# A helical minibinder against a Lokiarchaeota SCP2 domain

The binder covered a largely hydrophobic patch on an SCP2 domain-containing protein from a Candidatus Lokiarchaeota archaeon. A helix bearing methionine, leucine and isoleucine side chains formed the middle of the patch, flanked by loops and a lysine-bearing helix. Nothing was tested at the bench: all structures and effects on binding came from computation.

Target sequence: MNGSQNENLIGFASLMHNQFVRPLENSEKFKERYKDVNLQLFFNITDASHSAVLILKNGIIDIEGIAQVDKDELEKARNQCDAMVETDMKTFVTMNDMSMIKTLGKIISGKLKIKGGKHLKLLQELRVLAEEEDAQDFF

Starting binder, three helices in 73 residues: SKKVKETPKRKEIKKEIAKVIKELAPYIHGDLSGKELRAEVKIFLENLETIDDKELKKLLKKLKKILEEEEKN

The predicted pose of the binder on its target:
């Protein structure tokens, strides 16, 4: 697995790295709970300078950034990842607080596209765990 | 806005929409209890009261297509 140690860890990709990788990469809870999980989740944020792939591989977590102008890499991610969330930044940051009806409305209107949606529960679980790990450090 | 008259045919279309939404829910949202899901579906159907039968049928077709795509992947 390649880490996002290059110049593409910028903007949205850097935010995703800070949200998920930093709190979880040394978390024993994460490593044990996700030791058998192998998934790549593509977040194509259409109005951001960079999109991101969240990589889970045998208890390791990373973010790979993709410049929005790099159409070939975006298309590769779309075809290779297990799931995709494609939307604008405003919709993405509000998704966790949206009702099922609001989410469905965004999908119907074309403002939100989801592929591999069965993996959404895992993303929510990761977010909760990451927030818990950050809170423990703060106390 | 004017509510569309309820007919037996319209009721059946709305019943199918409700069924498809319930099947879609795990693909587009986190876990909902059965009570929560029924409440969400009720609100969605209430928002359709001004939508004519032709548009309801189009919505049903679109929802079925979305569900088929998620079930294949």
């Amino acid at each position: 697995m390649n880490g996002s140690q290059n110049e593409n860890l910028i903007g949205f990709a850097s935010l995703m790295h800070n949200q998920f990788v930093r709190p979880l990469e040394n978390s024993e809870k994460f490593k044990e709970r996700y030791k058998d999980v192998n998934l790549q989740l593509f977040f194509n944020i259409t109005d951001a300078s960079h999109s991101a792939v969240l990589i889970l591989k045998n208890g390791i977590i990373d973010i790979e950034g993709i410049a929005q102008v790099d159409k070939d890499e975006l298309e590769k991610a779309r075809n290779q990842c297990d799931a995709m969330v494609e939307t604008d930044m405003k919709t993405f940051v509000t998704m966790n607080d949206m009702s099922m009806i609001k989410t469905l409305g965004k999908i119907i209107s074309g403002k939100l596209k989801i592929k591999g949606g069965k993996h959404l529960k895992l993303l929510q679980e990761l977010r909760v765990l990451a927030e818990e790990e950050d809170a423990q450090d703060f106390f | 806005s004017k509510k569309v008259k309820e007919t037996p045919k319209r009721k059946e279309i709305k019943k199918e929409i409700a069924k498809v939404i319930k099947e879609l829910a795990p693909y587009i949202h986190g876990d909902l209890s059965g009570k929560e899901l029924r409440a969400e579906v009720k609100i969605f159907l209430e928002n359709l009261e001004t939508i004519d039968d032709k548009e309801l049928k189009k919505l049903l077709k679109k929802l079925k297509k979305i569900l088929e795509e998620e079930e294949k992947n």

All mutations were made in the binder, each variant on the running best, which was initially the starting design. Below, residues numbered up to 73 are the binder's, and higher numbers are the target's.

## Glutamate 40 to aspartate, phenylalanine 44 to leucine

The binder bearing glutamate 40 to aspartate and phenylalanine 44 to leucine, both in helix 2, was predicted to underperform the running best by far. Glu40 had lain against the target's Met100 and Ile101, hydrogen bonding to the Ile101 backbone, while Phe44 covered Ile101, Leu104 and Ile108. The variant could not be placed reliably on the target. Both replacements were smaller and may have fallen short, though neither was isolated.

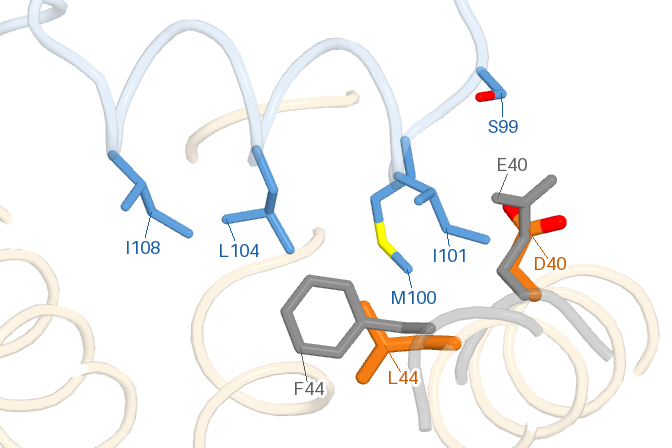
Glutamate 40 to aspartate and phenylalanine 44 to leucine near Met100, Ile101, Leu104 and Ile108, with old side chains gray, new ones orange and target residues blue. These views use one predicted model apiece and draw its polar contacts as dashes; the text goes by what most predictions agree on, which may be fewer bonds.

## Isoleucine 28 to tyrosine, glutamate 40 to tryptophan

Compared with the running best, the binder carrying isoleucine 28 to tyrosine and glutamate 40 to tryptophan showed a large predicted loss of affinity. Ile28, in helix 1, had nestled against the target's Met100, Leu104 and Ile107. No trustworthy complex emerged. Tyrosine may have crowded that site, or tryptophan may have sacrificed Glu40's hydrogen bond.

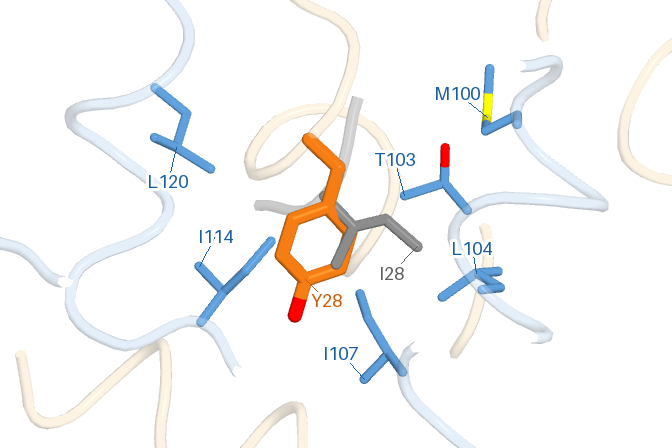
Isoleucine 28 to tyrosine near the target's Met100, Leu104 and Ile107.

## Isoleucine 51 to valine

The isoleucine 51 to valine variant behaved in the model about like the running best. Neither side chain at this loop position made lasting contact with the target, which probably explains the indifference. Ile51 stayed.

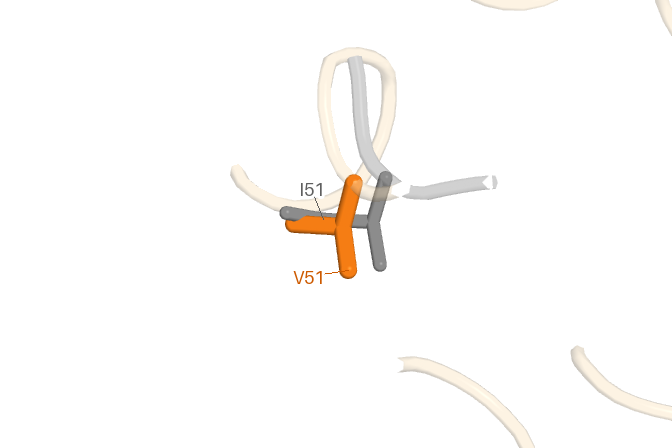
Isoleucine 51 to valine, with no target residue close enough to draw.

## Lysine 62 to leucine

The binder bearing lysine 62 to leucine, in helix 3, was predicted to underperform the running best. Lys62 had rested against the target's Ile108 and hydrogen bonded to its backbone. Leucine kept the nonpolar contact but had no side-chain donor, suggesting that the hydrogen bond mattered.

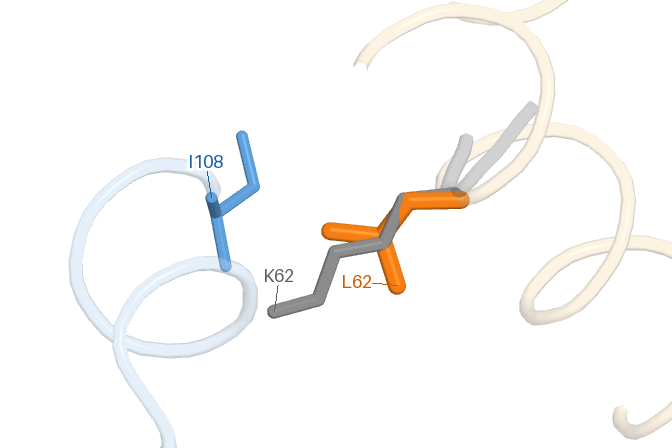
Lysine 62 to leucine beside the target's Ile108.

## Phenylalanine 44 to lysine

Relative to the running best, the binder carrying phenylalanine 44 to lysine lost predicted affinity. Lysine still reached the target's Ile101 but gave up Leu104 and Ile108, and its charge probably suited this greasy surface poorly. Nearby, Glu40 gained a hydrogen bond to the Met100 backbone while His29 lost one.

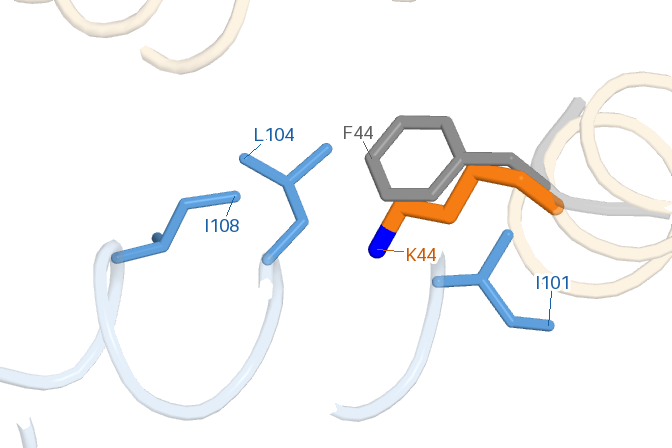
Phenylalanine 44 to lysine near the target's Ile101, Leu104 and Ile108.

## Phenylalanine 44 to tyrosine

The phenylalanine 44 to tyrosine variant was modelled as roughly equivalent to the running best. The ring still covered the target's Ile101 and Leu104, though no longer Ile108. Set beside the lysine result, this suggested that an aromatic face over Leu104 mattered more than reaching Ile108. Phe44 was retained.

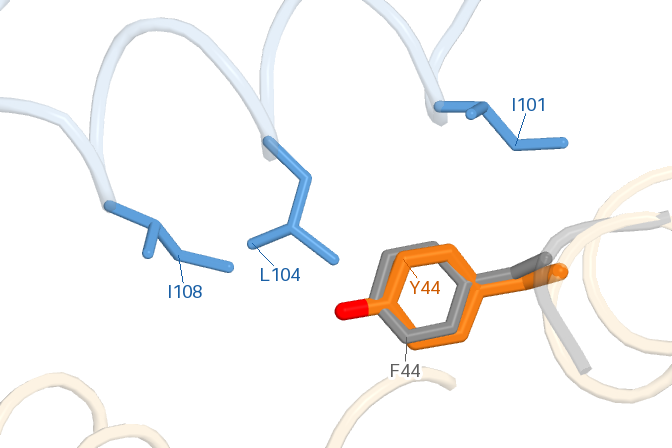
Phenylalanine 44 to tyrosine near the target's Ile101, Leu104 and Ile108.

## Isoleucine 66 to tyrosine

The binder bearing isoleucine 66 to tyrosine, in helix 3, was predicted to outperform the running best. Isoleucine had only grazed the target's Ile107, whereas tyrosine settled against it, plausibly burying more of that hydrophobic side chain. This variant became the running best.

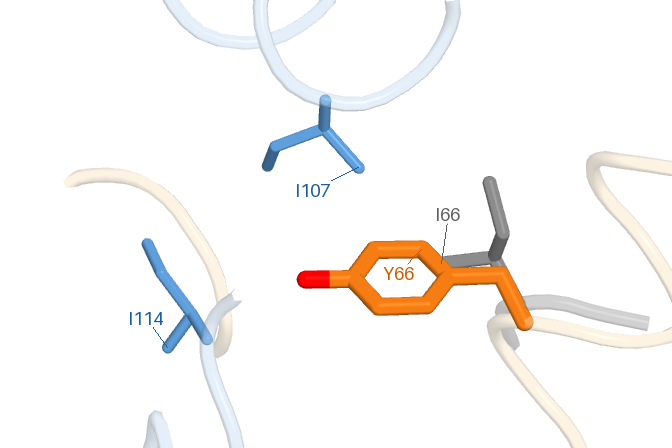
Isoleucine 66 to tyrosine near the target's Ile107 and Ile114.

## Phenylalanine 44 to tryptophan, tyrosine 66 to valine

Against the running best, the binder carrying phenylalanine 44 to tryptophan and tyrosine 66 to valine showed a steep fall in predicted affinity. Its position on the target was uncertain. Tryptophan may have been too bulky for Phe44's place over Ile101, Leu104 and Ile108, or valine too short to reach Ile107.

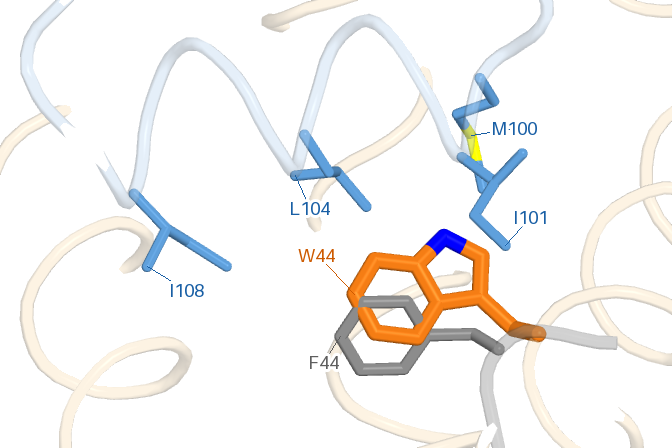
Phenylalanine 44 to tryptophan near the target's Ile101, Leu104 and Ile108.

## Histidine 29 to lysine

The histidine 29 to lysine variant, altered in the loop after helix 1, behaved as a weaker binder in the model. Lysine kept the hydrogen bond to the target's Met98 backbone and the contact with Met100, but lost Ser99. Leu32 also left Met100, and Glu40 lost both its packing and its hydrogen bond with Ile101. New contacts, Ile28 with Thr103 and Asn47 with Ile101, apparently did not compensate. The histidine ring may have helped seat its neighbors.

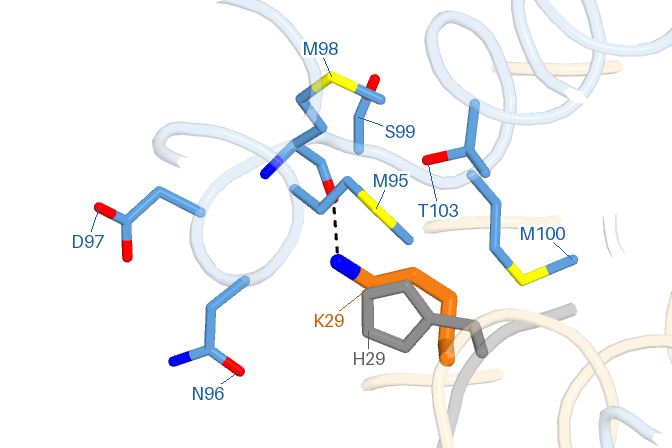
Histidine 29 to lysine near the target's Met98, Ser99 and Met100.

## Leucine 59 to aspartate, glutamate 70 to tyrosine

The binder bearing leucine 59 to aspartate and glutamate 70 to tyrosine, both in helix 3, was predicted to fall far below the running best. Leu59 had touched the target's Ile108, while Glu70 lay along Lys115 and hydrogen bonded to the Gly116 and Gly117 backbone. No dependable arrangement was found. A charge beside Ile108 or the loss of a carboxylate suited to backbone amides could each have been responsible.

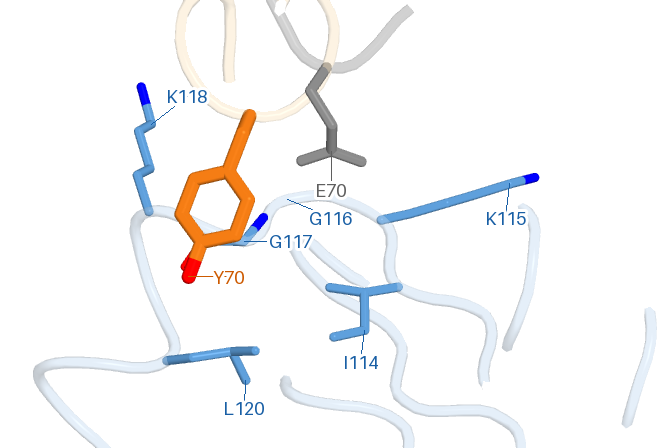
Glutamate 70 to tyrosine near the target's Lys115, Gly116 and Gly117.

## Isoleucine 28 to valine, glutamate 70 to aspartate

Compared with the running best, the binder carrying isoleucine 28 to valine and glutamate 70 to aspartate lost much of its predicted affinity. The model could not dock it convincingly. Each mutation preserved the chemistry but removed a carbon, so reach may have mattered, either toward Met100, Leu104 and Ile107 or toward the target's glycines.

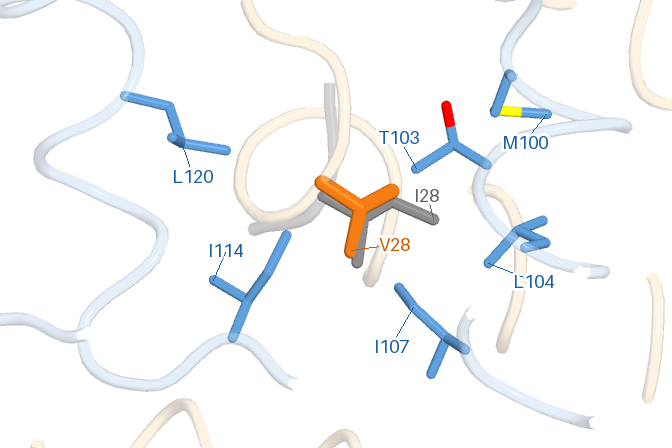
Isoleucine 28 to valine near the target's Met100, Leu104 and Ile107.

## Leucine 63 to glycine, tyrosine 66 to lysine

The variant with leucine 63 to glycine and tyrosine 66 to lysine was modelled as a severely compromised binder. These helix 3 residues had covered the target's Ile108 and Ile107, respectively, and the variant had no well-defined placement. Glycine removes packing and tends to loosen helices, while lysine brings charge to a nonpolar site; their shares could not be separated.

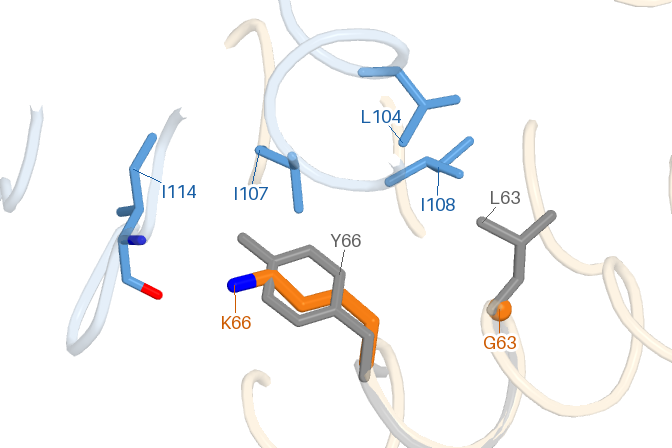
Leucine 63 to glycine and tyrosine 66 to lysine, laid onto the earlier design's pose near the target's Leu104, Ile107, Ile108 and Ile114.

## Lysine 5 to proline, asparagine 73 to serine

The binder bearing lysine 5 to proline and asparagine 73 to serine, in the terminal loops, was predicted to outperform the running best. Position 5 had no persistent target contact either way. In the running best, Asn73 had only brushed the target's Gly116 and Lys118, whereas Ser73 hydrogen bonded to Lys118 through its own backbone. That bond may have helped, as might a stiffer N terminus. Both mutations were carried forward.

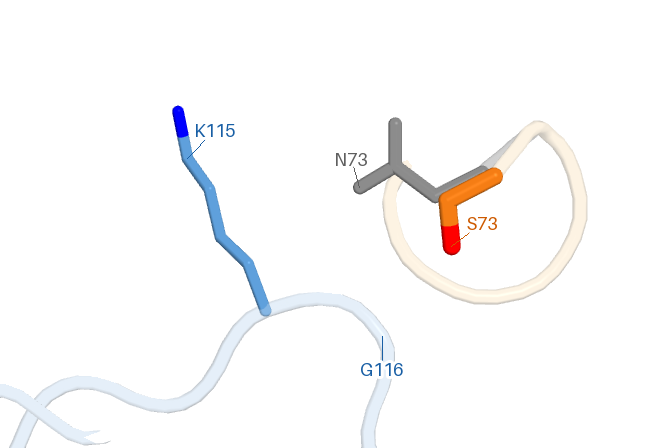
Asparagine 73 to serine near the target's Lys115 and Gly116.

## Glutamate 40 to glutamine, tyrosine 66 to phenylalanine

Relative to the running best, the binder carrying glutamate 40 to glutamine and tyrosine 66 to phenylalanine showed a large drop in predicted affinity. Gln40 kept the packing against the target's Met100 and Ile101 and the hydrogen bond to Ile101, but lost Glu40's bond to the Met100 backbone. Phe66 kept Ile107 and added Ile114. The missing charge or hydroxyl may have mattered, but the contacts hardly explained so large a loss.

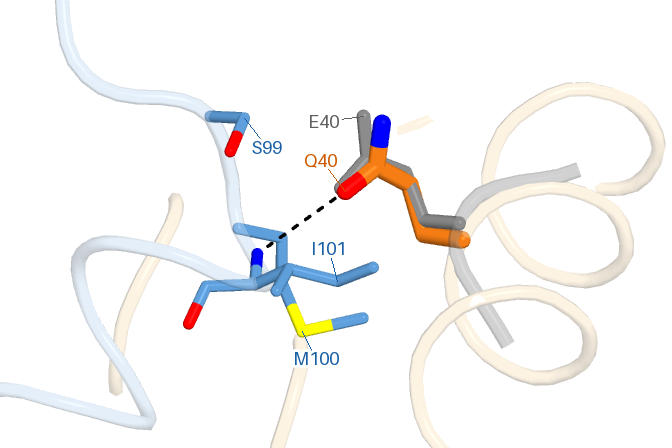
Glutamate 40 to glutamine near the target's Ser99, Met100 and Ile101.

## Isoleucine 21 to valine, asparagine 47 to glutamine

The variant with isoleucine 21 to valine and asparagine 47 to glutamine behaved as an improved binder in the model. Val21, in helix 1, met the target's Met100 and Leu104 as isoleucine had. Gln47, in helix 2, just skimmed Ile101, where asparagine had made no regular contact, and Lys62 lost its packing against Ile108. These small shifts did not explain the gain. Both mutations entered the running best.

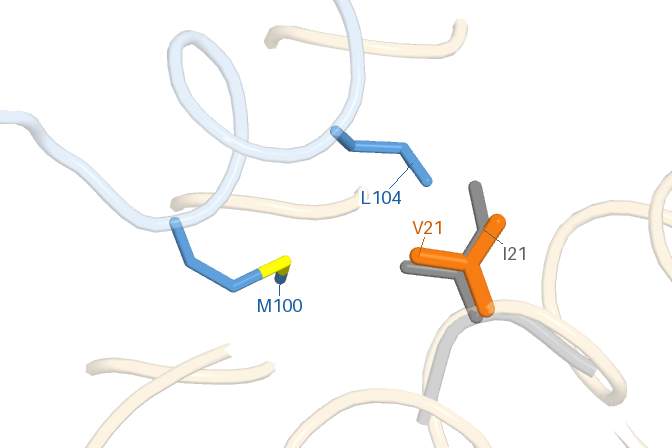
Isoleucine 21 to valine near the target's Met100 and Leu104.

## Glutamine 47 to phenylalanine

The binder bearing glutamine 47 to phenylalanine was predicted to do far worse than the running best. Glutamine's light touch on the target's Ile101 disappeared, and the ring found no stable partner there. Losing so faint a contact did not account for the size of the drop.

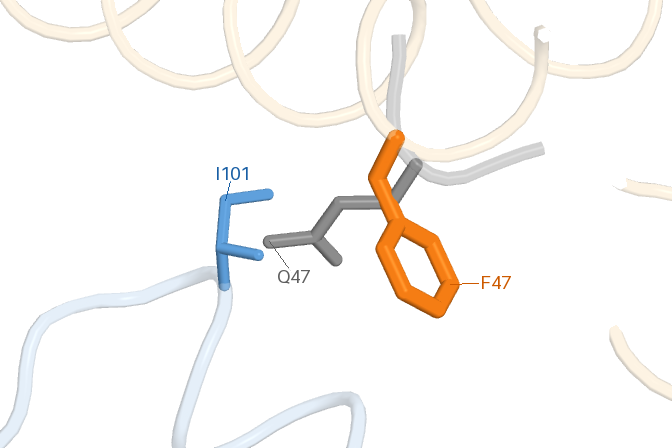
Glutamine 47 to phenylalanine near the target's Ile101.

## Aspartate 52 to serine

Compared with the running best, the binder carrying aspartate 52 to serine showed essentially no change in predicted affinity. Neither residue at this loop position engaged the target consistently, so the charge was probably incidental. Asp52 stayed.

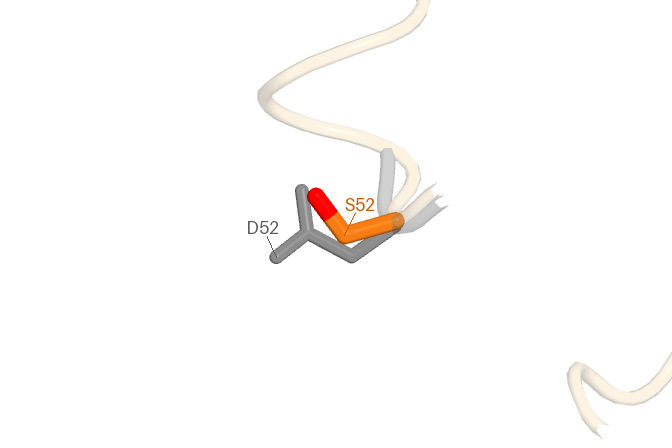
Aspartate 52 to serine, with no target residue close enough to draw.

## The final design

The overall best carried isoleucine 66 to tyrosine, lysine 5 to proline, asparagine 73 to serine, isoleucine 21 to valine and asparagine 47 to glutamine. It was predicted to bind far better than the start, with a confidently modelled interface.

Final sequence: SKKVPETPKRKEIKKEIAKVVKELAPYIHGDLSGKELRAEVKIFLEQLETIDDKELKKLLKKLKKYLEEEEKS

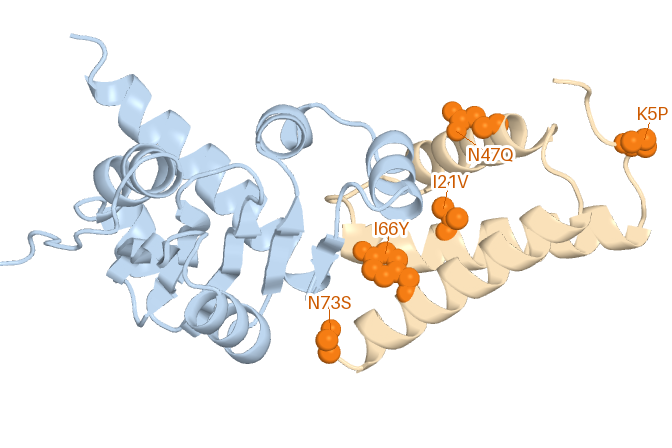
The final complex, with the target pale blue, the binder pale orange and side chains that differ from the start as orange spheres.

## What this target wants from a binder

The predictions favored close-fitting nonpolar cover for the target's Met100, Ile101, Leu104, Ile107 and Ile108. Val21, Ala25, Ile28, Leu32, Leu59 and Leu63 supplied the aliphatic part. Position 44 did best with phenylalanine or tyrosine. Position 66 favored tyrosine, which covered Ile107 and, in the final model, hydrogen bonded to the Ile114 backbone.

Around that core, the models favored polar side chains reaching the target's backbone: His29 to Met98, Glu40 to Ile101, Lys62 to Ile108, and Glu70 to Gly116 and Gly117. Asp31 formed a salt bridge with Lys121, and Tyr27 lay against Gly117 and Lys118, though neither was varied. The backbone of Ser73 bonded to Lys118.

The predictions argued against lysine at 29 or 44, leucine at 62 and phenylalanine at 47. Every variant that altered Ile28, Glu40, Leu59, Leu63, Tyr66 or Glu70 fared far worse, even with conservative substitutions, but always as a double mutant, so these positions warrant caution without any being proven essential. Loop positions 51 and 52 tolerated the modest changes tried.